The target is a glyoxalase/bleomycin resistance protein/dioxygenase from Methanoregula.

Target sequence: MPNLTHFMIPADDVDRAKRFYAALLNWKIDPVVPSRDPGGIAAMQYHEITTGPVEPGALNTGGLYKRHQKEPILSFVRVEDIEGVVSKVEMLGGKIMMPVSEIPGVGLTAMILDTEGNLIGIWTPIE

Starting nanobody, numbered sequentially along the chain: QVQLVESGGGLVQPGGSLRLSCAASGFNLMHYDVNWYRQVPGQGLEWVTSITLLGYTAYADSVKGRFTVSRDNPKSTVSLQMNSLKPEDTGVYYCMALSRLRGSYYHWGQGTQVTVSS

Predicted structure:
């Protein structure tokens, strides 16, 4: 039975959203600093979110990033057999938006619409 | 060998055009949002434009109407057409591919210089 393992919060103003969640929920929201920094790329708008304590069934990590369209919050479901899962999507009334492809260093991913038009991420780790 | 490489930069007169390319090798850009940034001397990075994995585009106000971003997933490339170039467009242009699954697993190009000057 697959779990949600990652979430992404888009923001029109990343600093404003960061202050909101830090003040309201005491979330830790840290900028992703590239290992290579050509002239201050550390000001990039992607941030990692760490929520509450690690515990069974908790979703503890996510991302905060700059919105460029009207993207909603995006959730990712970790599966063991991504090809098997994706092969059933259209039969069950969903739509494949992006087919299975590799994200190096992470795993395989796909993007689907459910029957309600919500965008959902599906992934499996390489390891 | 996972690599993201920009090309197409150069020296151009004001009012001219350049077409930048951002090409991935060792992986495909299909599941990535691709962003263009530029670094102006003495300043940090400035966001220029983005194209999402679904093809939606956004532009900084300073480049709207002059720049067009597009993607070609089969060729694993993103292109930036820059028209009506101005001296203030001078800088090093970087493409960056960001996966929404893991933002810490991003890819940066090495940059390509664009110089707009008489």
């Amino acid at each position: 039975m697959p779990n949600l393992t990652h979430f992404m919060i888009p923001a029109d103003d990343v600093d404003r959203a960061k202050r909101f969640y830090a003040a309201l929920l005491n979330w830790k929201i840290d900028p992703v600093v590239p290992s290579r920094d050509p002239g201050g790329i550390a000001a990039m708008q992607y941030h990692e979110i760490t929520t509450g304590p690690v515990e069974p069934g908790a979703l503890n990590t996510g991302g905060l990033y700059k919105r460029h369209q009207k993207e909603p919050i995006l959730s990712f479901v970790r599966v063991e057999d991504i090809e098997g899962v994706v092969s059933k999507v259209e039969m069950l009334g969903g739509k494949i938006m992006m087919p299975v492809s590799e994200i190096p260093g992470v795993g395989l991913t796909a993007m689907i619409l459910d029957t309600e038009g919500n965008l959902i991420g599906i992934w499996t780790p390489i390891e | 060998q996972v690599q993201l490489v920009e090309s197409g930069g150069g020296l151009v007169q004001p009012g001219g055009s350049l077409r930048l390319s951002c090409a991935a090798s060792g992986f495909n850009l299909m599941h990535y949002d691709v962003n263009w940034y530029r670094q102006v001397p003495g300043q940090g990075l400035e966001w220029v434009t983005s194209i999402t994995l679904l093809g939606y585009t956004a532009y900084a106000d300073s480049v709207k109407g002059r720049f067009t971003v597009s993607r070609d997933n089969p060729k694993s490339t993103v292109s930036l057409q820059m028209n009506s170039l101005k001296p203030e467009d001078t800088g090093v242009y970087y493409c960056m591919a960001l996966s929404r699954l893991r933002g810490s697993y991003y890819h940066w190009g090495q940059g390509t210089q664009v110089t707009v000057s008489s």

All structures and binding effects described here come from computational predictions of the complex, and none has been measured.

In the S50Q/L101Y/S104F variant, the binder's predicted hold on the target is weaker. Originally, binder S50 in CDR2 hydrogen-bonds to target H68. In CDR3, L101 lies against target F76, I103, V106 and W123, while S104 only grazes the target. All the replacements are larger and may crowd the interface, but the variant cannot be placed reliably and no single substitution can be blamed. The starting sequence remains the working design.

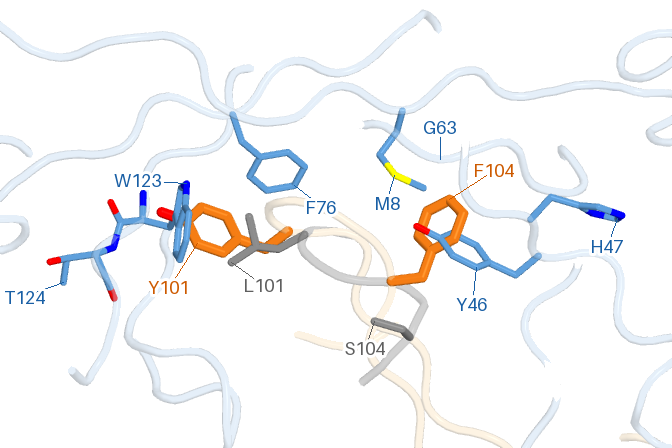
L101Y and S104F overlaid on the earlier pose near target Y46, F76 and W123, with old side chains gray, new ones orange and target residues blue. The close-ups each come from a single predicted structure, whose polar contacts are dashed; only those that persist from model to model count as bonds in the text.

With R100P, predicted binding goes down. The CDR3 arginine rests on target Y65, hydrogen-bonds to it and forms a salt bridge with target E71. Proline lacks that reach, removes a backbone NH and constrains the loop, any of which could explain the uncertain placement of this variant. R100 is retained.

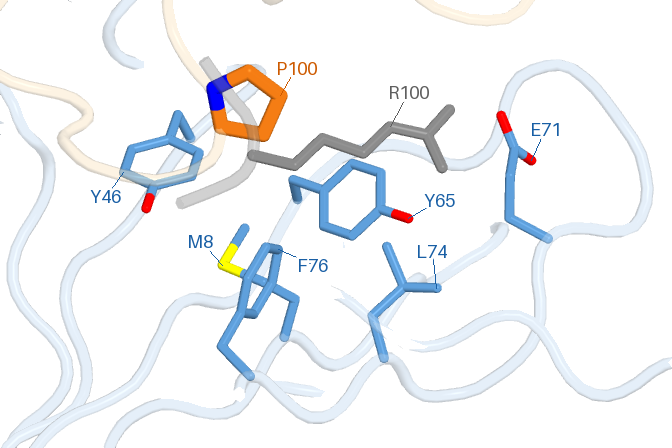
R100P with target M8, Y46, Y65, E71, L74 and F76.

In terms of predicted binding, Y32M is neither a gain nor a loss. The CDR1 tyrosine only brushes target I103 and P104, and methionine makes no consistent contact. Elsewhere, binder Y105 gains contact with target P104, while binder L101 loses its backbone hydrogen bond to target H6. These and other shifts may offset one another, and the tyrosine stays.

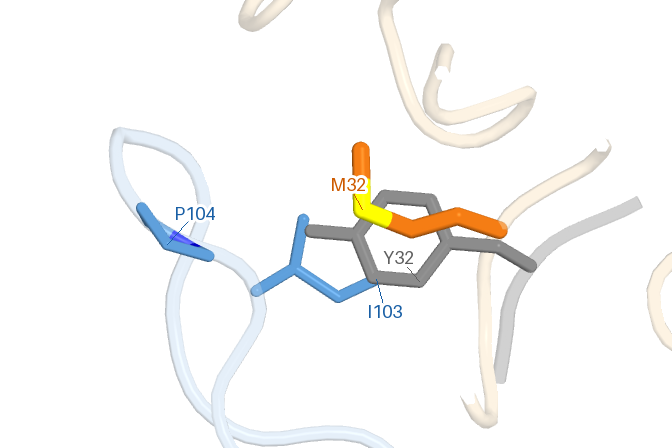
Y32M beside target I103 and P104.

In the T57Q variant, the modelled hold on the target is essentially unchanged. Binder T57, in CDR2, makes a backbone hydrogen bond to target Q69, whereas glutamine only skims that residue. Binder W108 meanwhile gains contact with target P34. The longer polar side chain finds no evident partner and is not adopted.

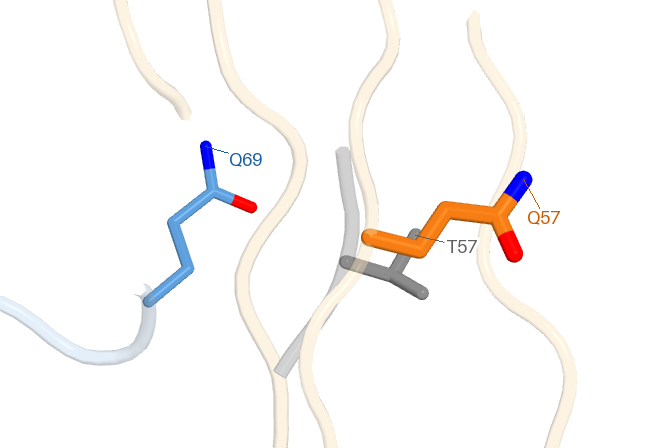
T57Q beside target Q69.

Predicted binding falls with Y32R, and the binder's position becomes uncertain. The tyrosine's light contact with target I103 and P104 does not explain this, since methionine is tolerated without it. A positive charge may be unwelcome beside these nonpolar residues, or may disturb CDR1 itself. The working design keeps Y32.

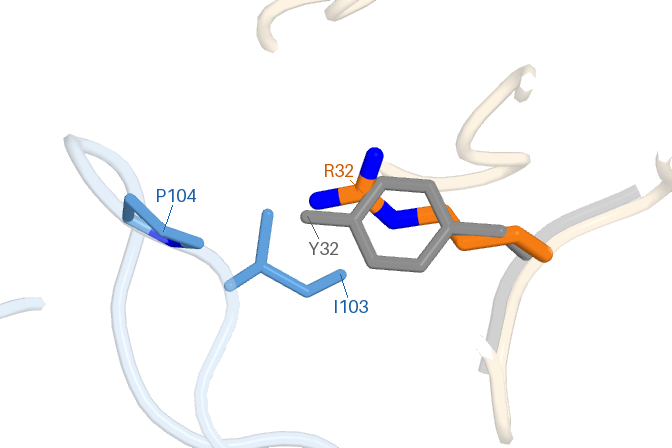
Y32R with target I103 and P104.

For modelled binding, Y105F is level with the working design. Both CDR3 rings lie against target G105 and V106, suggesting that this contact does not need the hydroxyl. Binder R100 gains contact with target M8, while binder framework residues L45 and W47 lose theirs with target I41 and H68. The substitution is set aside.

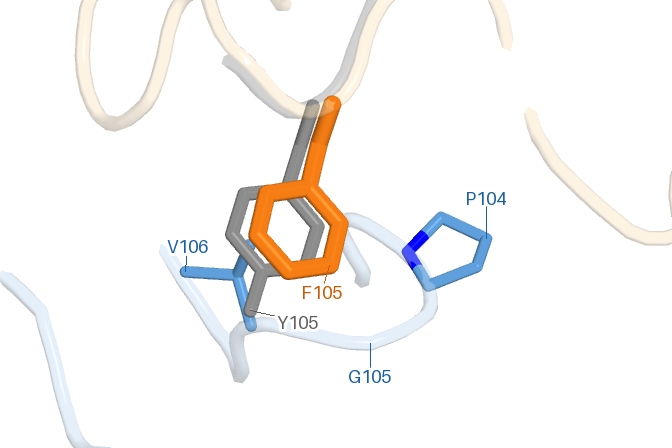
Y105F against target P104, G105 and V106.

The L101V variant is expected to hold the target about as well as the working design. Valine keeps contact with target F76 and I103 and adds T109, but gives up V106, W123 and the backbone hydrogen bond to H6. Binder R102 now meets target H6, and binder D33 approaches the like-charged target E71. This hydrophobic patch apparently accepts a smaller aliphatic residue, though without benefit, so leucine remains.

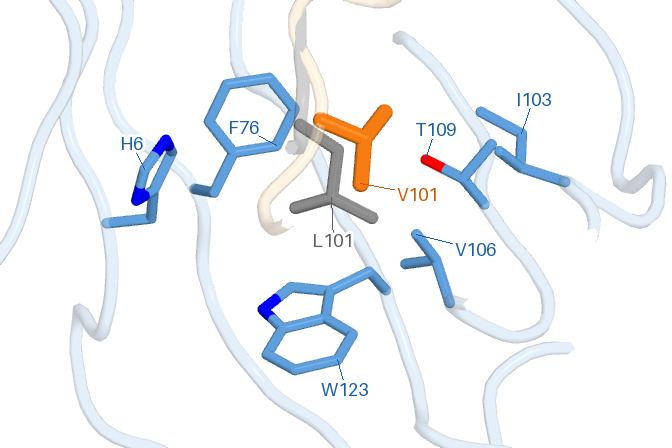
L101V among target H6, F76, I103, V106, T109 and W123.

With L101K, computed binding drops and no dependable binding arrangement emerges. Leucine sits among the nonpolar side chains of target F76, I103, V106 and W123. Lysine would bring a charge into that patch, and the cost of stripping water from it is a plausible cause. It is not carried forward.

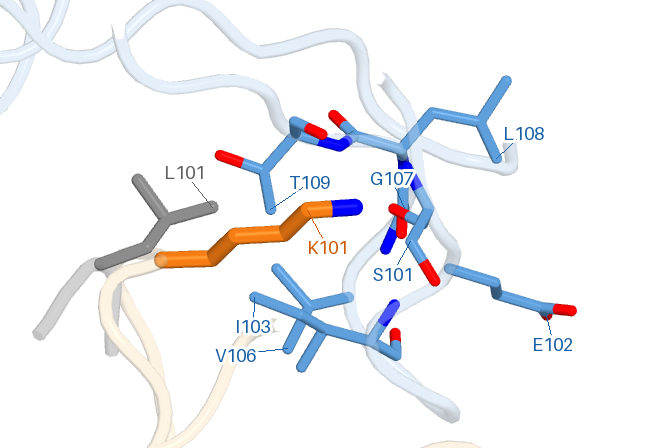
L101K overlaid on the earlier pose near target S101, E102, I103, V106 and T109.

In predicted binding, H31S/S99K/L101Y is a step backward. Binder H31, in CDR1, contacts target M98, S101, T109 and A110 and hydrogen-bonds to the backbone of target P99 and T109. Serine is probably too short to do the same. S99K puts a charge where the binder meets target I103, and L101Y enlarges the residue in the hydrophobic patch. With the variant's placement unresolved, these effects cannot be separated, and none of the substitutions is kept.

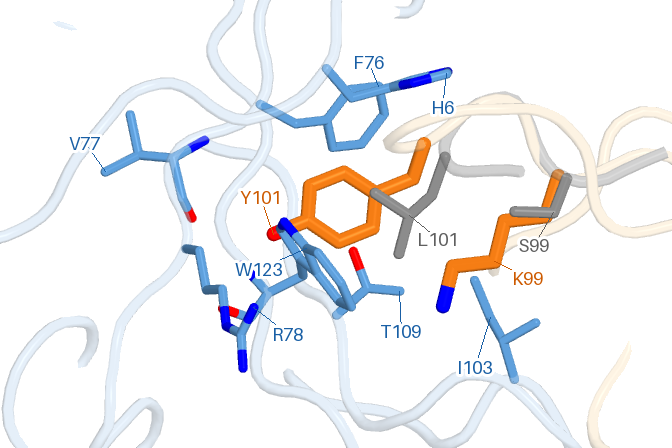
L101Y and S99K overlaid on the earlier pose near target H6, F76, I103 and W123.

In the L101T variant, the predicted hold is weaker and the docking is ill-defined. Threonine resembles the tolerated valine in shape but has a hydroxyl in place of a methyl group. The comparison suggests that polarity, more than reduced size, is the difficulty near target F76 and I103. L101 stays.

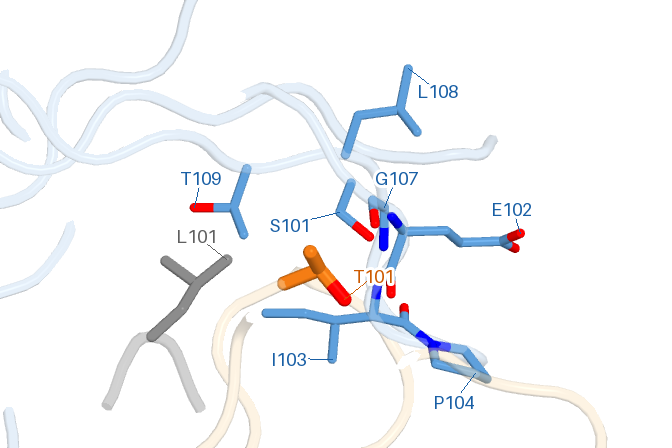
L101T overlaid on the earlier pose near target S101, I103, P104 and T109.

With A58L, modelled binding stays put. Alanine and leucine at this CDR2 position both touch target H68, but binder W47 loses its contact with that histidine in the variant. The extra bulk may simply exchange one contact for another, and alanine is retained.

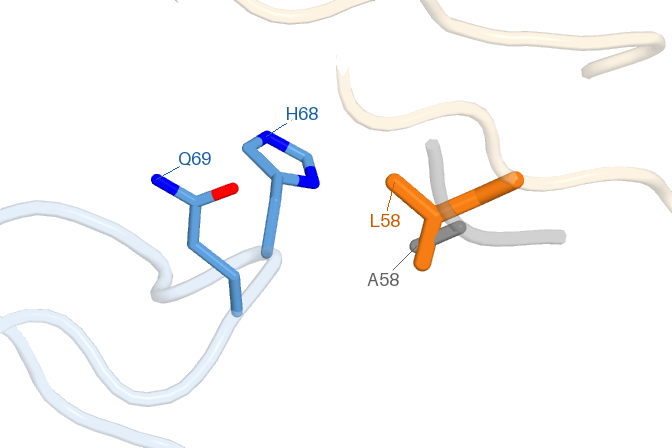
A58L beside target H68 and Q69.

R100F is a setback for predicted binding relative to the working design. Phenylalanine cannot reproduce arginine's hydrogen bond to target Y65 or its salt bridge with target E71, and a broad, rigid ring may fit poorly here. The complex is too uncertain to distinguish lost polar contacts from poor shape. The substitution is dropped.

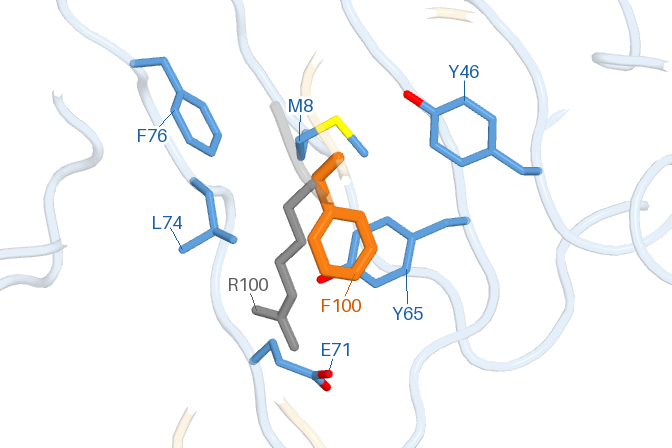
R100F with target M8, Y46, Y65, E71, L74 and F76.

In the G103I variant, the binder's predicted hold on the target is stronger. The CDR3 glycine offers only a backbone hydrogen bond to target Y46. Isoleucine trades this for side-chain contact with target M8, V32, Y46 and H47, although binder L101 loses touch with target I103. The gain probably comes from covering a largely hydrophobic surface that glycine leaves unfilled. G103I enters the working design.

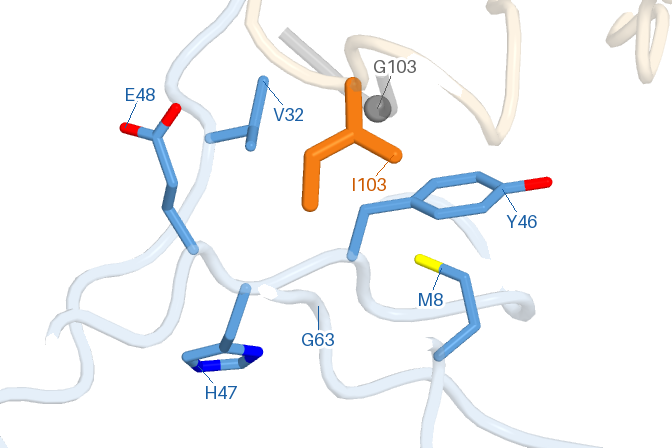
G103I among target M8, V32, Y46, H47, E48 and G63.

Computed binding hardly moves when A58V is added. Valine touches target H68 just as alanine does, with no other contact changes. Together with the leucine result, this suggests that the position has room for a larger aliphatic group but little to offer it. The working design keeps A58.

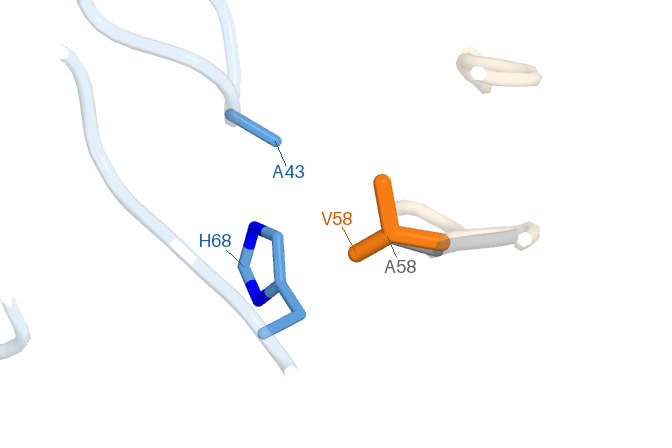
A58V with target A43 and H68.

In terms of predicted binding, N35Y/Y56R/Y105F is a large step backward, and the variant has no well-defined position on the target. Before substitution, binder N35 in CDR1 lightly touches target Y46, binder Y56 in CDR2 rests on target Q69, and binder Y105 covers target P104, G105 and V106. Y105F alone was neutral in the starting design, so suspicion falls on the added bulk at 35 or the new charge at 56, though neither is tested separately. All are discarded.

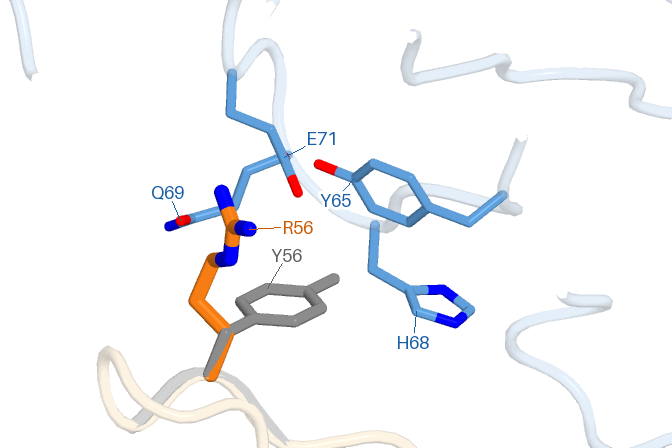
Y56R overlaid on the earlier pose near target Y65, H68, Q69 and E71.

The L53F variant is predicted to hold the target more tightly. In CDR2, leucine reaches only target M111, whereas phenylalanine also reaches target M98 and L119. Flexible methionine side chains accommodate aromatic rings well, and fuller coverage of this nonpolar surface is the likely benefit. Among the accompanying shifts, binder R100 gains a backbone hydrogen bond to target H6, and contact with target H68 passes from binder A58 to T52. L53F joins G103I in the working design.

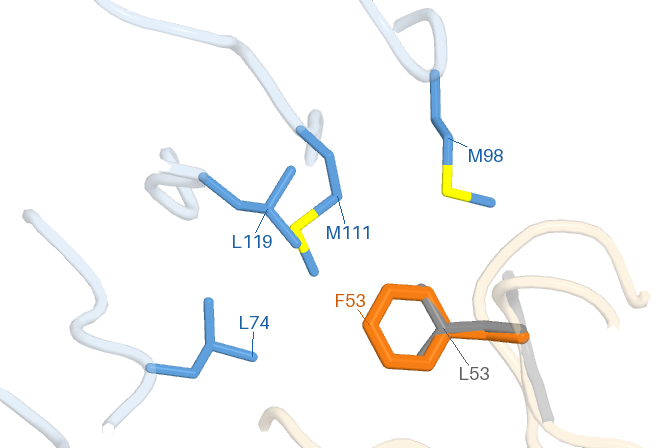
L53F against target L74, M98, M111 and L119.

With M30I/L98I/R100L, predicted binding goes up. Binder I30 in CDR1 preserves contact with target M98 and P99, and binder I98 in CDR3 preserves contact with target Y46. At this stage, binder R100 no longer shows its salt bridge to target E71. Its replacement, leucine, gives up the hydrogen bond to target Y65, keeps the backbone bond to H6 and the contacts with M8 and Y65, and adds Y46 and L74. Nearby, binder N35 replaces D33 as the hydrogen-bond partner of target Y46, and binder framework residue Y37 gains a hydrogen bond to target Q45.

Leucine may suit this hydrophobic site in a way that rigid proline and bulky phenylalanine did not. However, the background differs and no variant isolates its contribution. All three substitutions are carried forward.

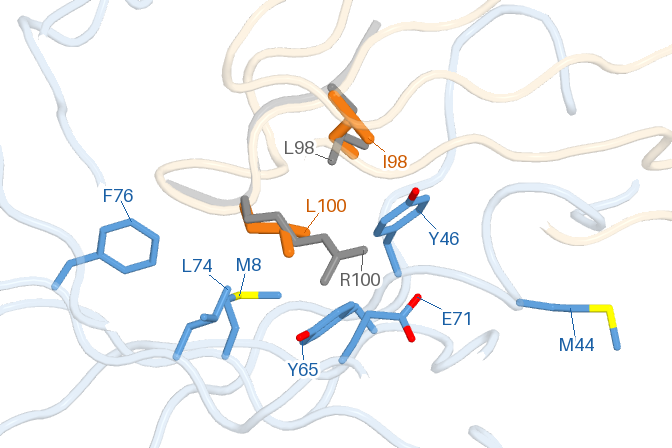
R100L and L98I with target M8, M44, Y46, Y65, E71, L74 and F76.

For expected binding, N28S is neither better nor worse than the working design. Asparagine and serine at this CDR1 position both make only glancing contact with target S101. Exchanging small polar residues at the rim appears to matter little, and N28 is retained.

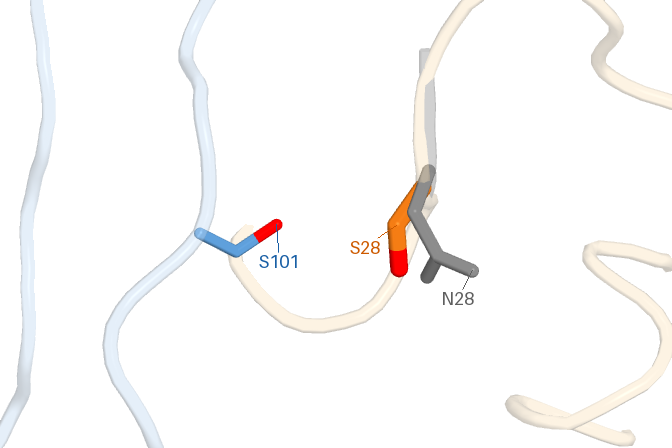
N28S beside target S101.

The best design overall carries M30I, L53F, L98I, R100L and G103I. It is predicted to bind far better than the starting nanobody, although confidence in its modelled interface is only moderate.

Final sequence: QVQLVESGGGLVQPGGSLRLSCAASGFNLIHYDVNWYRQVPGQGLEWVTSITFLGYTAYADSVKGRFTVSRDNPKSTVSLQMNSLKPEDTGVYYCMAISLLRISYYHWGQGTQVTVSS

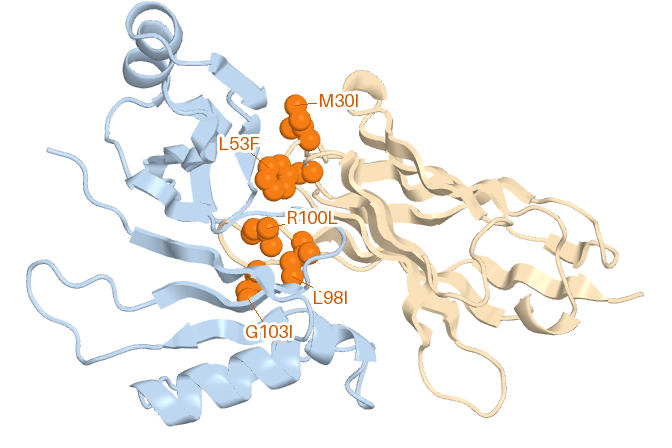
The whole final complex, with the target pale blue, the binder pale orange and side chains that differ from the start shown as orange spheres.

Against this target, the predictions favor well-fitted hydrophobic side chains over the nonpolar faces of its strands. The clearest evidence is for isoleucine at binder position 103, covering target M8, V32, Y46 and H47, and phenylalanine at binder 53, covering target M98, M111 and L119. Binder 101 is best kept aliphatic, leucine or valine, beside target F76. Leucine at binder 100, against target M8, Y46, Y65 and L74, is supported only in combination with I30 and I98.

Polar contacts accompany this packing in the final model. Binder H31 bonds to the backbone of target P99 and T109, and the backbone of binder 100 and 101 bonds to target H6. Binder N35, Y37 and S50 pair with target Y46, Q45 and H68, respectively. These seem worth preserving, although their individual contributions are untested.

The predictions disfavor lysine or threonine at binder 101, proline or phenylalanine at 100, and arginine at 32. The combinations containing L101Y, or N35Y with Y56R, also fare poorly. The substitutions tried singly at binder 28, 57, 58 and 105 offer no predicted gain.